The target is a bifunctional nuclease family protein from an Elusimicrobiota bacterium, and the sequence shown may be just one domain of it. The binder is a nanobody, a single antibody domain that meets its target mainly through three loops: CDR1, CDR2 and CDR3. Residues are counted straight along each chain, not by an antibody numbering scheme.

Target sequence: MAVETRIYSLANVGGQAVLVLEEVNGPRLLPVWIGLYEGGSIGMALAGQKFPRPLTHDLLLDALEKLGATLDKVVITELKDSTFFAEVHLARPVGPLVLDARPSDSIALAVRRNRPIFVAEAVFEACPPLLKPISDEEVEDFKKKLDTMTPEDFFRDLKKKGDAPGDSGSDAP

Starting binder sequence: QVQLQESGGGLVQPGGSLRLSCAASGTYLGIVDAGWYRQAPGKERELVASIDGLGGKKYAESVEGRFTISRDNVKNTLYLQMNSLKPEDTAMYYCRDEFTGSWGQGTQVTVSS

Predicted structure:
Amino acid sequence: MAVETRIYSLANVGGQAVLVLEEVNGPRLLPVWIGLYEGGSIGMALAGQKFPRPLTHDLLLDALEKLGATLDKVVITELKDSTFFAEVHLARPVGPLVLDARPSDSIALAVRRNRPIFVAEAVFEACPPLLKPISDEEVEDFKKKLDTMTPEDFFRDLKKKGDAPGDSGSDAP
Amino acid sequence: QVQLQESGGGLVQPGGSLRLSCAASGTYLGIVDAGWYRQAPGKERELVASIDGLGGKKYAESVEGRFTISRDNVKNTLYLQMNSLKPEDTAMYYCRDEFTGSWGQGTQVTVSS
């Protein structure tokens, strides 16, 4: 089961981009550490910025469309060894096709075509809980957490629960 | 290719008001941290006001209560409303997209009796 999300915020923390997704119909947040370039690509797409030459994400969509595939949705499917995995779901007349992708690239594509971004329930369940702030106090606490949040700190409790030793899967650059 | 274009500076008497604007392209100010900085001649550039992706605002002590940062996500524009201006506020004012670290070209504010 997967839930629909949208982009909540994008921050540069210590030279690393943190993209925060929010549930469309729920209180949960998911922080995803991505590369600064991919974060910039997402920001440009949200701004509706058009350029004389296609950027890589634009070129990829153009290529897929010229080959008869259209973007249906993207799904963050799994958190494994501190690495998020995503899928790009494509519709074709001959049947659907699914591509493996980094969350950053999948989201950059989804934004460009106004397609939904899903997060599998298992991904939320594998993460420490992070909820949308409602009160002024909660907003302040969330801002402090976000400003100091690192992948290592966020996933620390998973390692303490007897999971395999933390071989780092780099989630970002 | 982030572009930030400041406007709204000028010459004003003490106690007056100005509204600075920063129009953005190549970045979406609605979800990123952004800020206004100023630099007086012979001084280092300093943060004046910031707004984060959640809408939280911070101000330098010297301007708190007199300046207001805001943004219009439809126009992708950051604003700084400056009231009760003092000669000490004289500086070049810069807009910054904190996600990319990009700066605008600046707009001059001069407060002179």
């Amino acid at each position: 089961m997967a839930v629909e999300t949208r982009i909540y915020s994008l921050a540069n923390v210590g030279g690393q981009a943190v993209l925060v997704l929010e549930e469309v119909n729920g209180p949960r947040l998911l922080p995803v550490w991505i590369g600064l370039y991919e974060g910039g690509s997402i920001g440009m797409a949200l701004a509706g910025q058009k350029f004389p030459r296609p950027l890589t994400h634009d070129l990829l969509l153009d290529a897929l469309e010229k080959l008869g595939a259209t973007l249906d949705k993207v799904v963050i499917t799994e958190l494994k060894d501190s690495t998020f995995f995503a899928e790009v779901h494509l519709a074709r007349p001959v049947g659907p096709l699914v591509l493996d992708a980094r969350p950053s690239d999948s989201i950059a594509l989804a934004v460009r075509r106004n397609r939904p971004i899903f997060v599998a329930e298992a991904v939320f369940e594998a993460c420490p809980p992070l909820l949308k702030p409602i009160s002024d106090e909660e907003v302040e606490d969330f801002k402090k957490k976000l400003d100091t949040m690192t992948p290592e700190d966020f996933f620390r409790d998973l390692k303490k629960k007897g999971d395999a030793p933390g071989d780092s899967g780099s989630d970002a650059p | 290719q982030v572009q930030l274009q400041e406007s709204g500076g000028g010459l004003v008497q003490p106690g007056g008001s100005l509204r600075l604007s920063c129009a953005a392209s190549g970045t979406y100010l609605g979800i990123v941290d952004a800020g206004w900085y100023r630099q007086a001649p012979g001084k280092e550039r300093e943060l004046v006001a910031s707004i984060d992706g959640l809408g939280g605002k911070k101000y330098a002590e010297s301007v708190e209560g007199r300046f207001t940062i805001s943004r219009d996500n439809v126009k992708n524009t950051l604003y700084l409303q400056m009231n009760s201006l003092k000669p000490e506020d004289t500086a070049m004012y810069y807009c910054r997209d904190e996600f990319t670290g990009s700066w605008g070209q600046g707009t001059q504010v001069t407060v002179s009796s």

The site on the target combines a strand, I7 to N12, with nearby helices. Much of it is greasy: L10, A11, A17, L36, L46 and A47 offer nonpolar surface, as do V139 and F142 on another helix. Polar and charged groups lie among them, including N12, Q49, K143 and D147. In the starting model, the binder's CDR1 covers L10, L46 and A47, its CDR2 reaches Y8, F142 and K143, and its CDR3 places F99 among L10, A11, N12, A17, L36 and G39.

Structures and binding changes alike are computed here, and no measurement has confirmed them. Each variant is compared with the template, the best design so far, which at first is the starting binder.

Should I expect L54N, a substitution in CDR2, to boost binding? No, expect a large decline. In the template, the binder's L54 rests against the target's Y8 and F142. The model finds no reliable placement for N54, so its new contacts can't be read. A likely reason is polarity: asparagine is a poor partner for a surface that suits a greasy side chain. The template keeps L54.

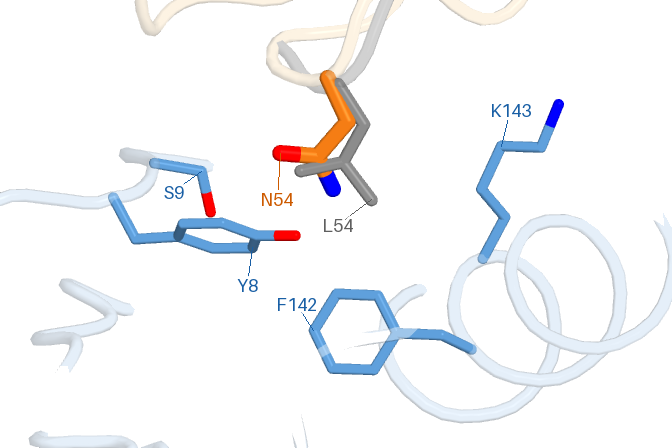
L54N, with the variant laid onto the earlier design's pose: old side chain gray, new one orange, and target residues Y8, S9, F142 and K143 blue. Throughout, dashed lines are the polar contacts of just the one model drawn; some don't hold up in repeat predictions, and the text doesn't count them.

Does F99D, in CDR3, reduce the binder's affinity for the target? Yes, affinity is predicted to decrease. F99 touches L10, A11, N12, A17, L36 and G39 of the target, and its backbone hydrogen-bonds to N12. D99 has no dependable modelled position. The substitution trades a large aromatic ring for a small negative charge, which probably sits badly among so many nonpolar neighbors. F99 stays.

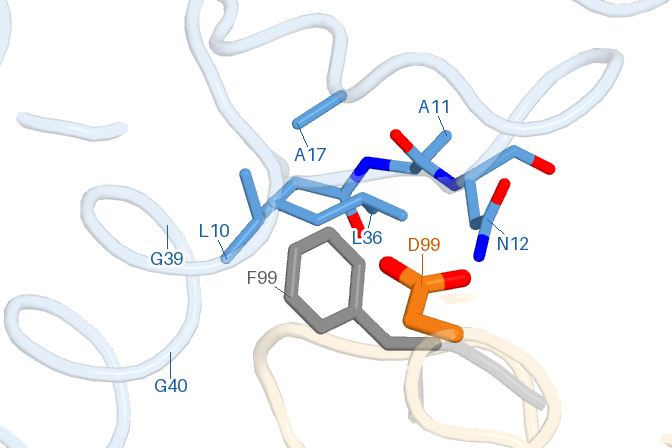
F99D, with the variant laid onto the earlier design's pose, near target residues L10, A11, N12, A17, L36, G39 and G40.

Does D33M, in CDR1, impair binding of this binder to the target? Yes, binding is predicted to be impaired. The template's D33 makes only slight contact with the target's L10, and the model gives no trustworthy view of what M33 does instead. Methionine removes a negative charge and adds a greasy chain, but so light a contact doesn't explain the loss. The template is unchanged.

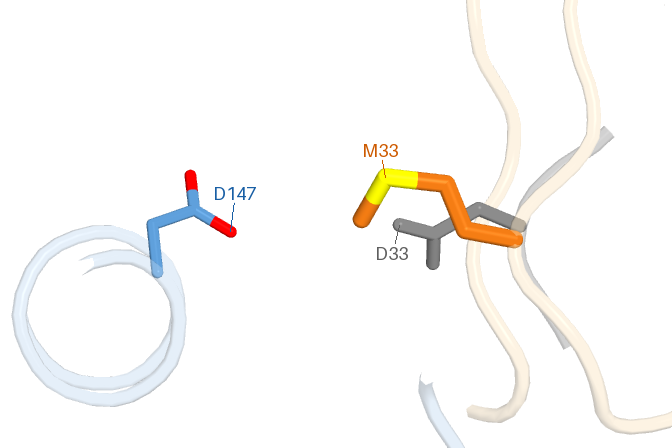
D33M, shown with target residue D147.

Might the Y28Q variant, altered in CDR1, be expected to bind the target more poorly? Yes, poorer binding is expected. The binder's Y28 lies against L46 and A47, two nonpolar residues on a target helix. Q28 can't be placed with confidence. Glutamine is polar and has no aromatic ring, so it probably covers that greasy patch less well. Y28 remains in the template.

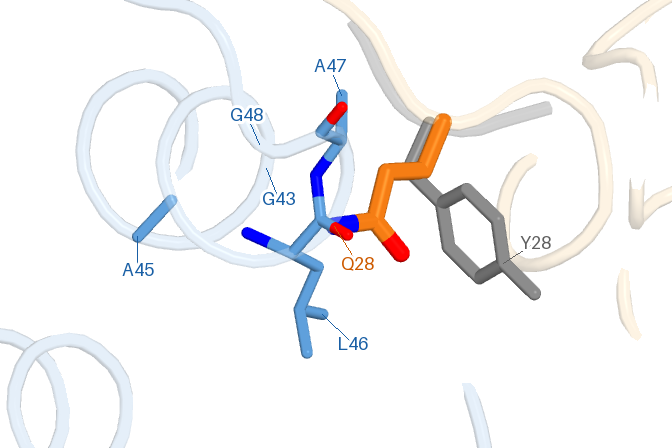
Y28Q, with the variant laid onto the earlier design's pose, near target residues G43, A45, L46, A47 and G48.

Hypothetically, would L54I, in CDR2, make this binder worse at binding the target or better? Better, by prediction. L54 touches Y8 and F142 of the target; I54 keeps both and adds V139. Isoleucine is as greasy as leucine but branches differently, and the extra nonpolar contact may account for the gain. I54 is carried forward, so the template now differs from the starting binder at this one position.

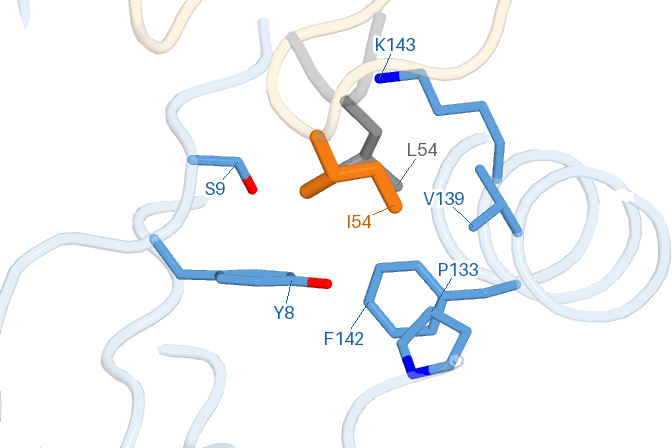
L54I beside target residues Y8, S9, P133, V139, F142 and K143.

Say whether V32M, in CDR1, raises binding. It doesn't; it is predicted to lower it by a wide margin. V32 sits against the target's L10, while M32 has no placement the model can stand behind. Both side chains are nonpolar, so loss of greasiness isn't the obvious culprit. Methionine is longer, and its size may not suit this spot. V32 stays.

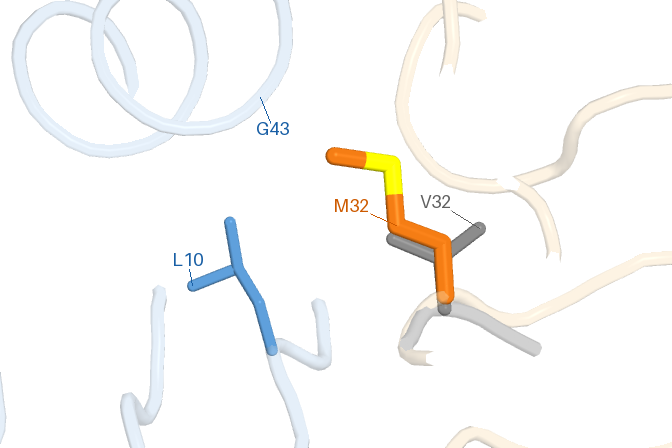
V32M near target residues L10 and G43.

Should I expect Y28L, in CDR1, to boost binding? No, expect a steep decline. Y28 covers the target's L46 and A47, and the model offers no firm position for L28. Leucine is greasy, so nonpolar character alone doesn't seem to be enough here. What leucine lacks, as glutamine does, is tyrosine's aromatic ring, and that may be what matters. The template keeps Y28.

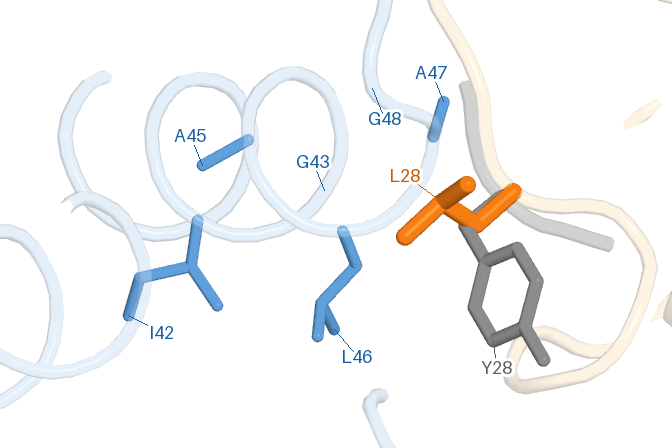
Y28L, with the variant laid onto the earlier design's pose, near target residues I42, G43, A45, L46, A47 and G48.

Does F99I, in CDR3, reduce the binder's affinity for the target? Yes, affinity is predicted to fall sharply. F99 fills a mostly nonpolar area formed by L10, A11, N12, A17, L36 and G39, and its backbone bonds to N12. The new contacts of I99 are too uncertain to describe. Isoleucine is greasy but smaller than phenylalanine and has no ring, so it probably fills the space less completely. F99 is retained.

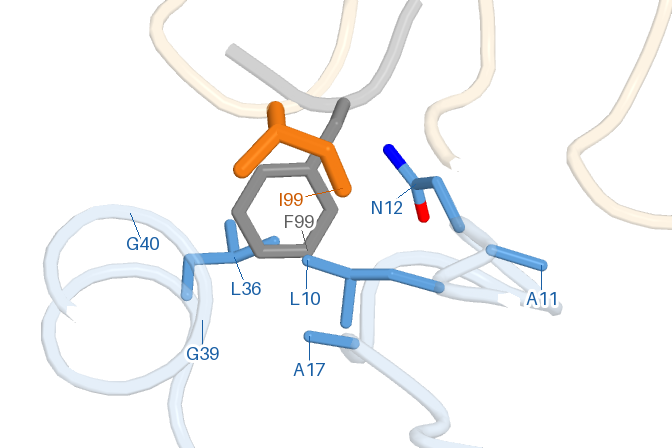
F99I among target residues L10, A11, N12, A17, L36, G39 and G40.

Does I31L, in CDR1, impair binding of this binder to the target? Yes, binding is predicted to be badly impaired. I31 touches I7, S9, L10 and L46 of the target, and a hydrogen bond joins its backbone to that of L10. L31 has no settled position in the model. The two side chains have the same atoms in a different branching pattern, so the site may be sensitive to shape, though the contacts can't show this. I31 stays.

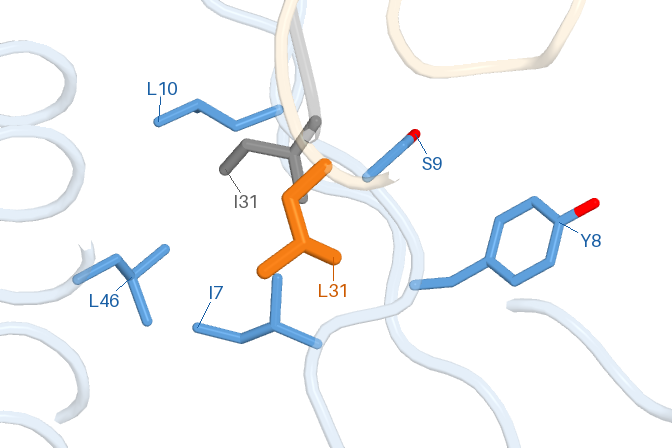
I31L near target residues I7, Y8, S9, L10 and L46.

Might the I31R variant be expected to bind the target more poorly? Yes, much poorer binding is expected. The same neighbors are at stake: I7, S9, L10 and L46, plus the backbone pairing with L10. Where R31 would go is unclear. Arginine is long and positively charged, which is a likely mismatch for a spot lined largely by nonpolar residues. The template is again unchanged.

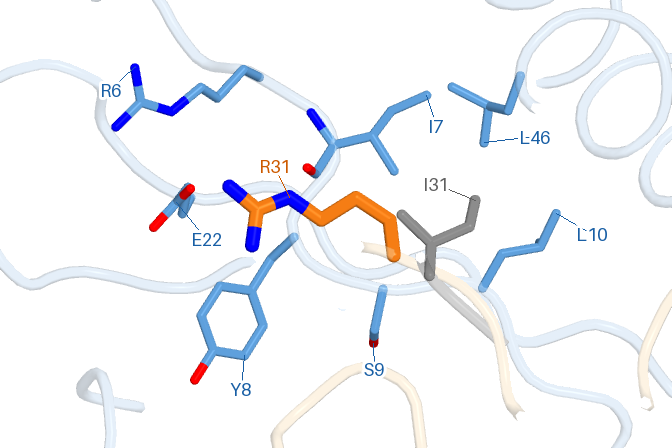
I31R near target residues R6, I7, Y8, S9, L10, E22 and L46.

Hypothetically, would G26I, at the start of CDR1, make this binder worse at binding the target or better? Much worse, by prediction. G26 has no side chain to offer, but its backbone hydrogen-bonds to the target's Q49. No reliable contacts can be assigned to I26. Isoleucine adds bulk where there was none, and this may disturb the backbone contact. G26 is kept.

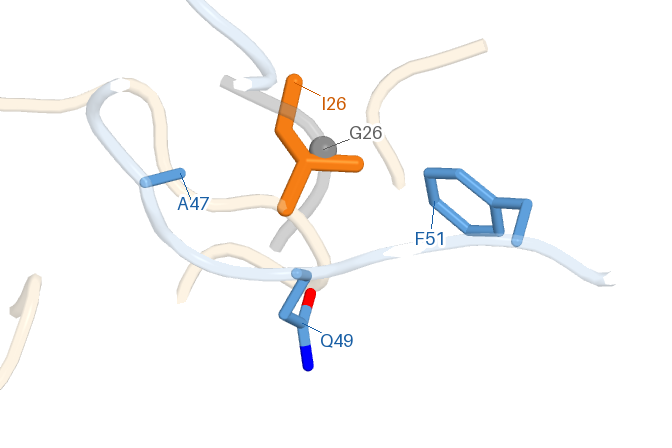
G26I, with the variant laid onto the earlier design's pose, near target residues A47, Q49 and F51.

Say whether G101E, in CDR3, raises binding. It does, according to the prediction. G101 has no lasting contact with the target, and E101 gains only a glancing one with N12. Glutamate is larger and negatively charged, but so faint a touch hardly explains the improvement, and the cause stays open. E101 joins I54 in the template.

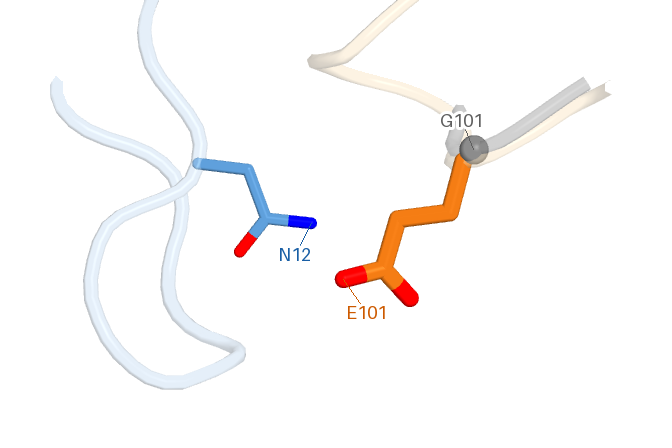
G101E, shown with target residue N12.

Should I expect F99L, in CDR3, to boost binding? No, expect a large decline. F99 still meets L10, A11, N12, A17, L36 and G39, with its backbone bonded to N12, whereas L99 can't be placed with confidence. Leucine keeps the greasy character but loses the aromatic ring and some size, and the site probably needs both. F99 stays.

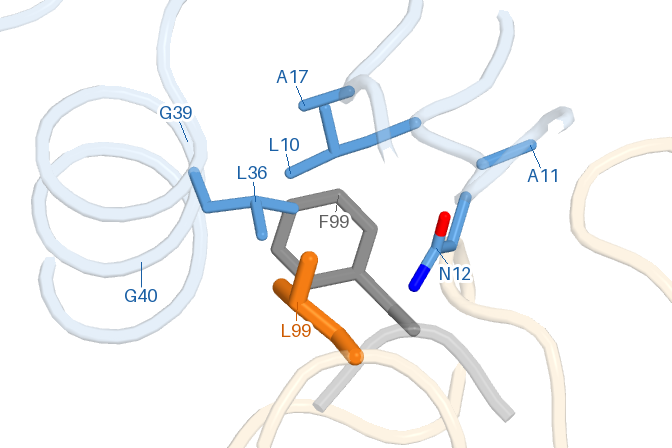
F99L among target residues L10, A11, N12, A17, L36, G39 and G40.

Does I31F, in CDR1, reduce the binder's affinity for the target? Yes, affinity is predicted to drop a long way. I31 keeps its contacts with I7, S9, L10 and L46 and its backbone bond to L10, and the model can't say what F31 would make of them. Phenylalanine is nonpolar too, but it is bulkier, and there may be no room for the added size. The template holds on to I31.

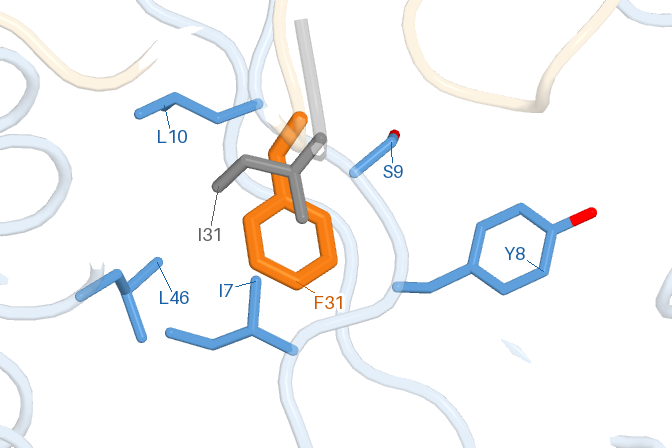
I31F near target residues I7, Y8, S9, L10 and L46.

Does D52F, in CDR2, impair binding of this binder to the target? No, it is predicted to improve binding by a wide margin. D52 lies against the target's K143, and F52 does the same with a large aromatic ring in place of a negative charge. Nearby, I54 gains a backbone hydrogen bond to Y8 and a contact with K143. These added contacts may contribute to the gain. F52 enters the template.

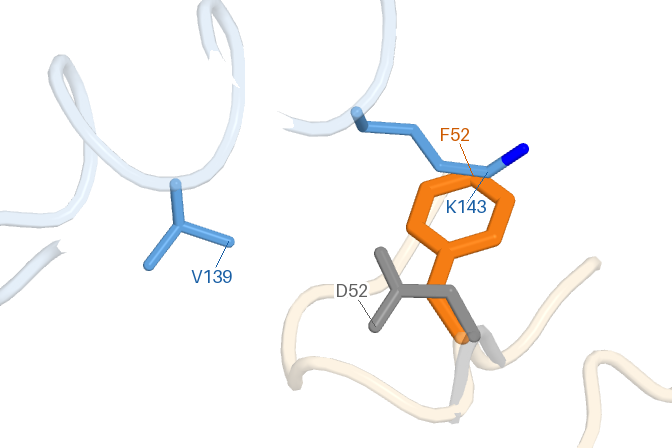
D52F beside target residues V139 and K143.

The best design is therefore the starting binder with L54I/G101E/D52F, and its binding is predicted to be far stronger than the starting binder's.

Final binder sequence: QVQLQESGGGLVQPGGSLRLSCAASGTYLGIVDAGWYRQAPGKERELVASIFGIGGKKYAESVEGRFTISRDNVKNTLYLQMNSLKPEDTAMYYCRDEFTESWGQGTQVTVSS

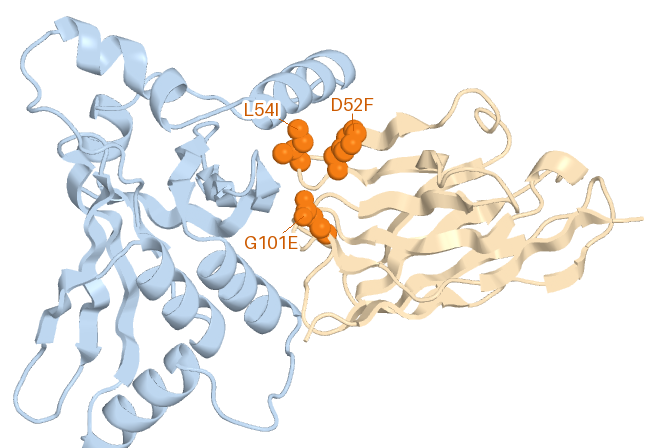
The whole final complex, with the target pale blue, the binder pale orange and the side chains that differ from the start shown as orange spheres.

What, then, does this target want from a binder? The predictions favor a greasy, closely matched surface. In CDR3, position 99 carries the widest set of contacts and favors phenylalanine: aspartate, isoleucine and leucine all lose ground. In CDR1, position 31 favors isoleucine over leucine, phenylalanine and arginine, so both shape and charge seem to count. Position 28 favors tyrosine against L46 and A47, since neither a polar nor a greasy replacement serves. Valine at 32 and glycine at 26 also look worth keeping, though each is tested against only one alternative.

In CDR2, position 54 favors a nonpolar side chain against Y8, V139 and F142, with isoleucine ahead of leucine and asparagine well behind. Position 52 favors phenylalanine over aspartate beside K143. An acid at 52 may not be needed there, because in the final model the binder's D33 forms a salt bridge with K143. That same D33 lies close to the target's D147, a like charge, yet methionine at 33 is predicted to be worse. Glutamate at 101 helps for reasons the contacts don't reveal.

What the predictions advise against is putting polar or charged side chains at 28, 31, 54 or 99, and assuming that one greasy residue can stand in for another.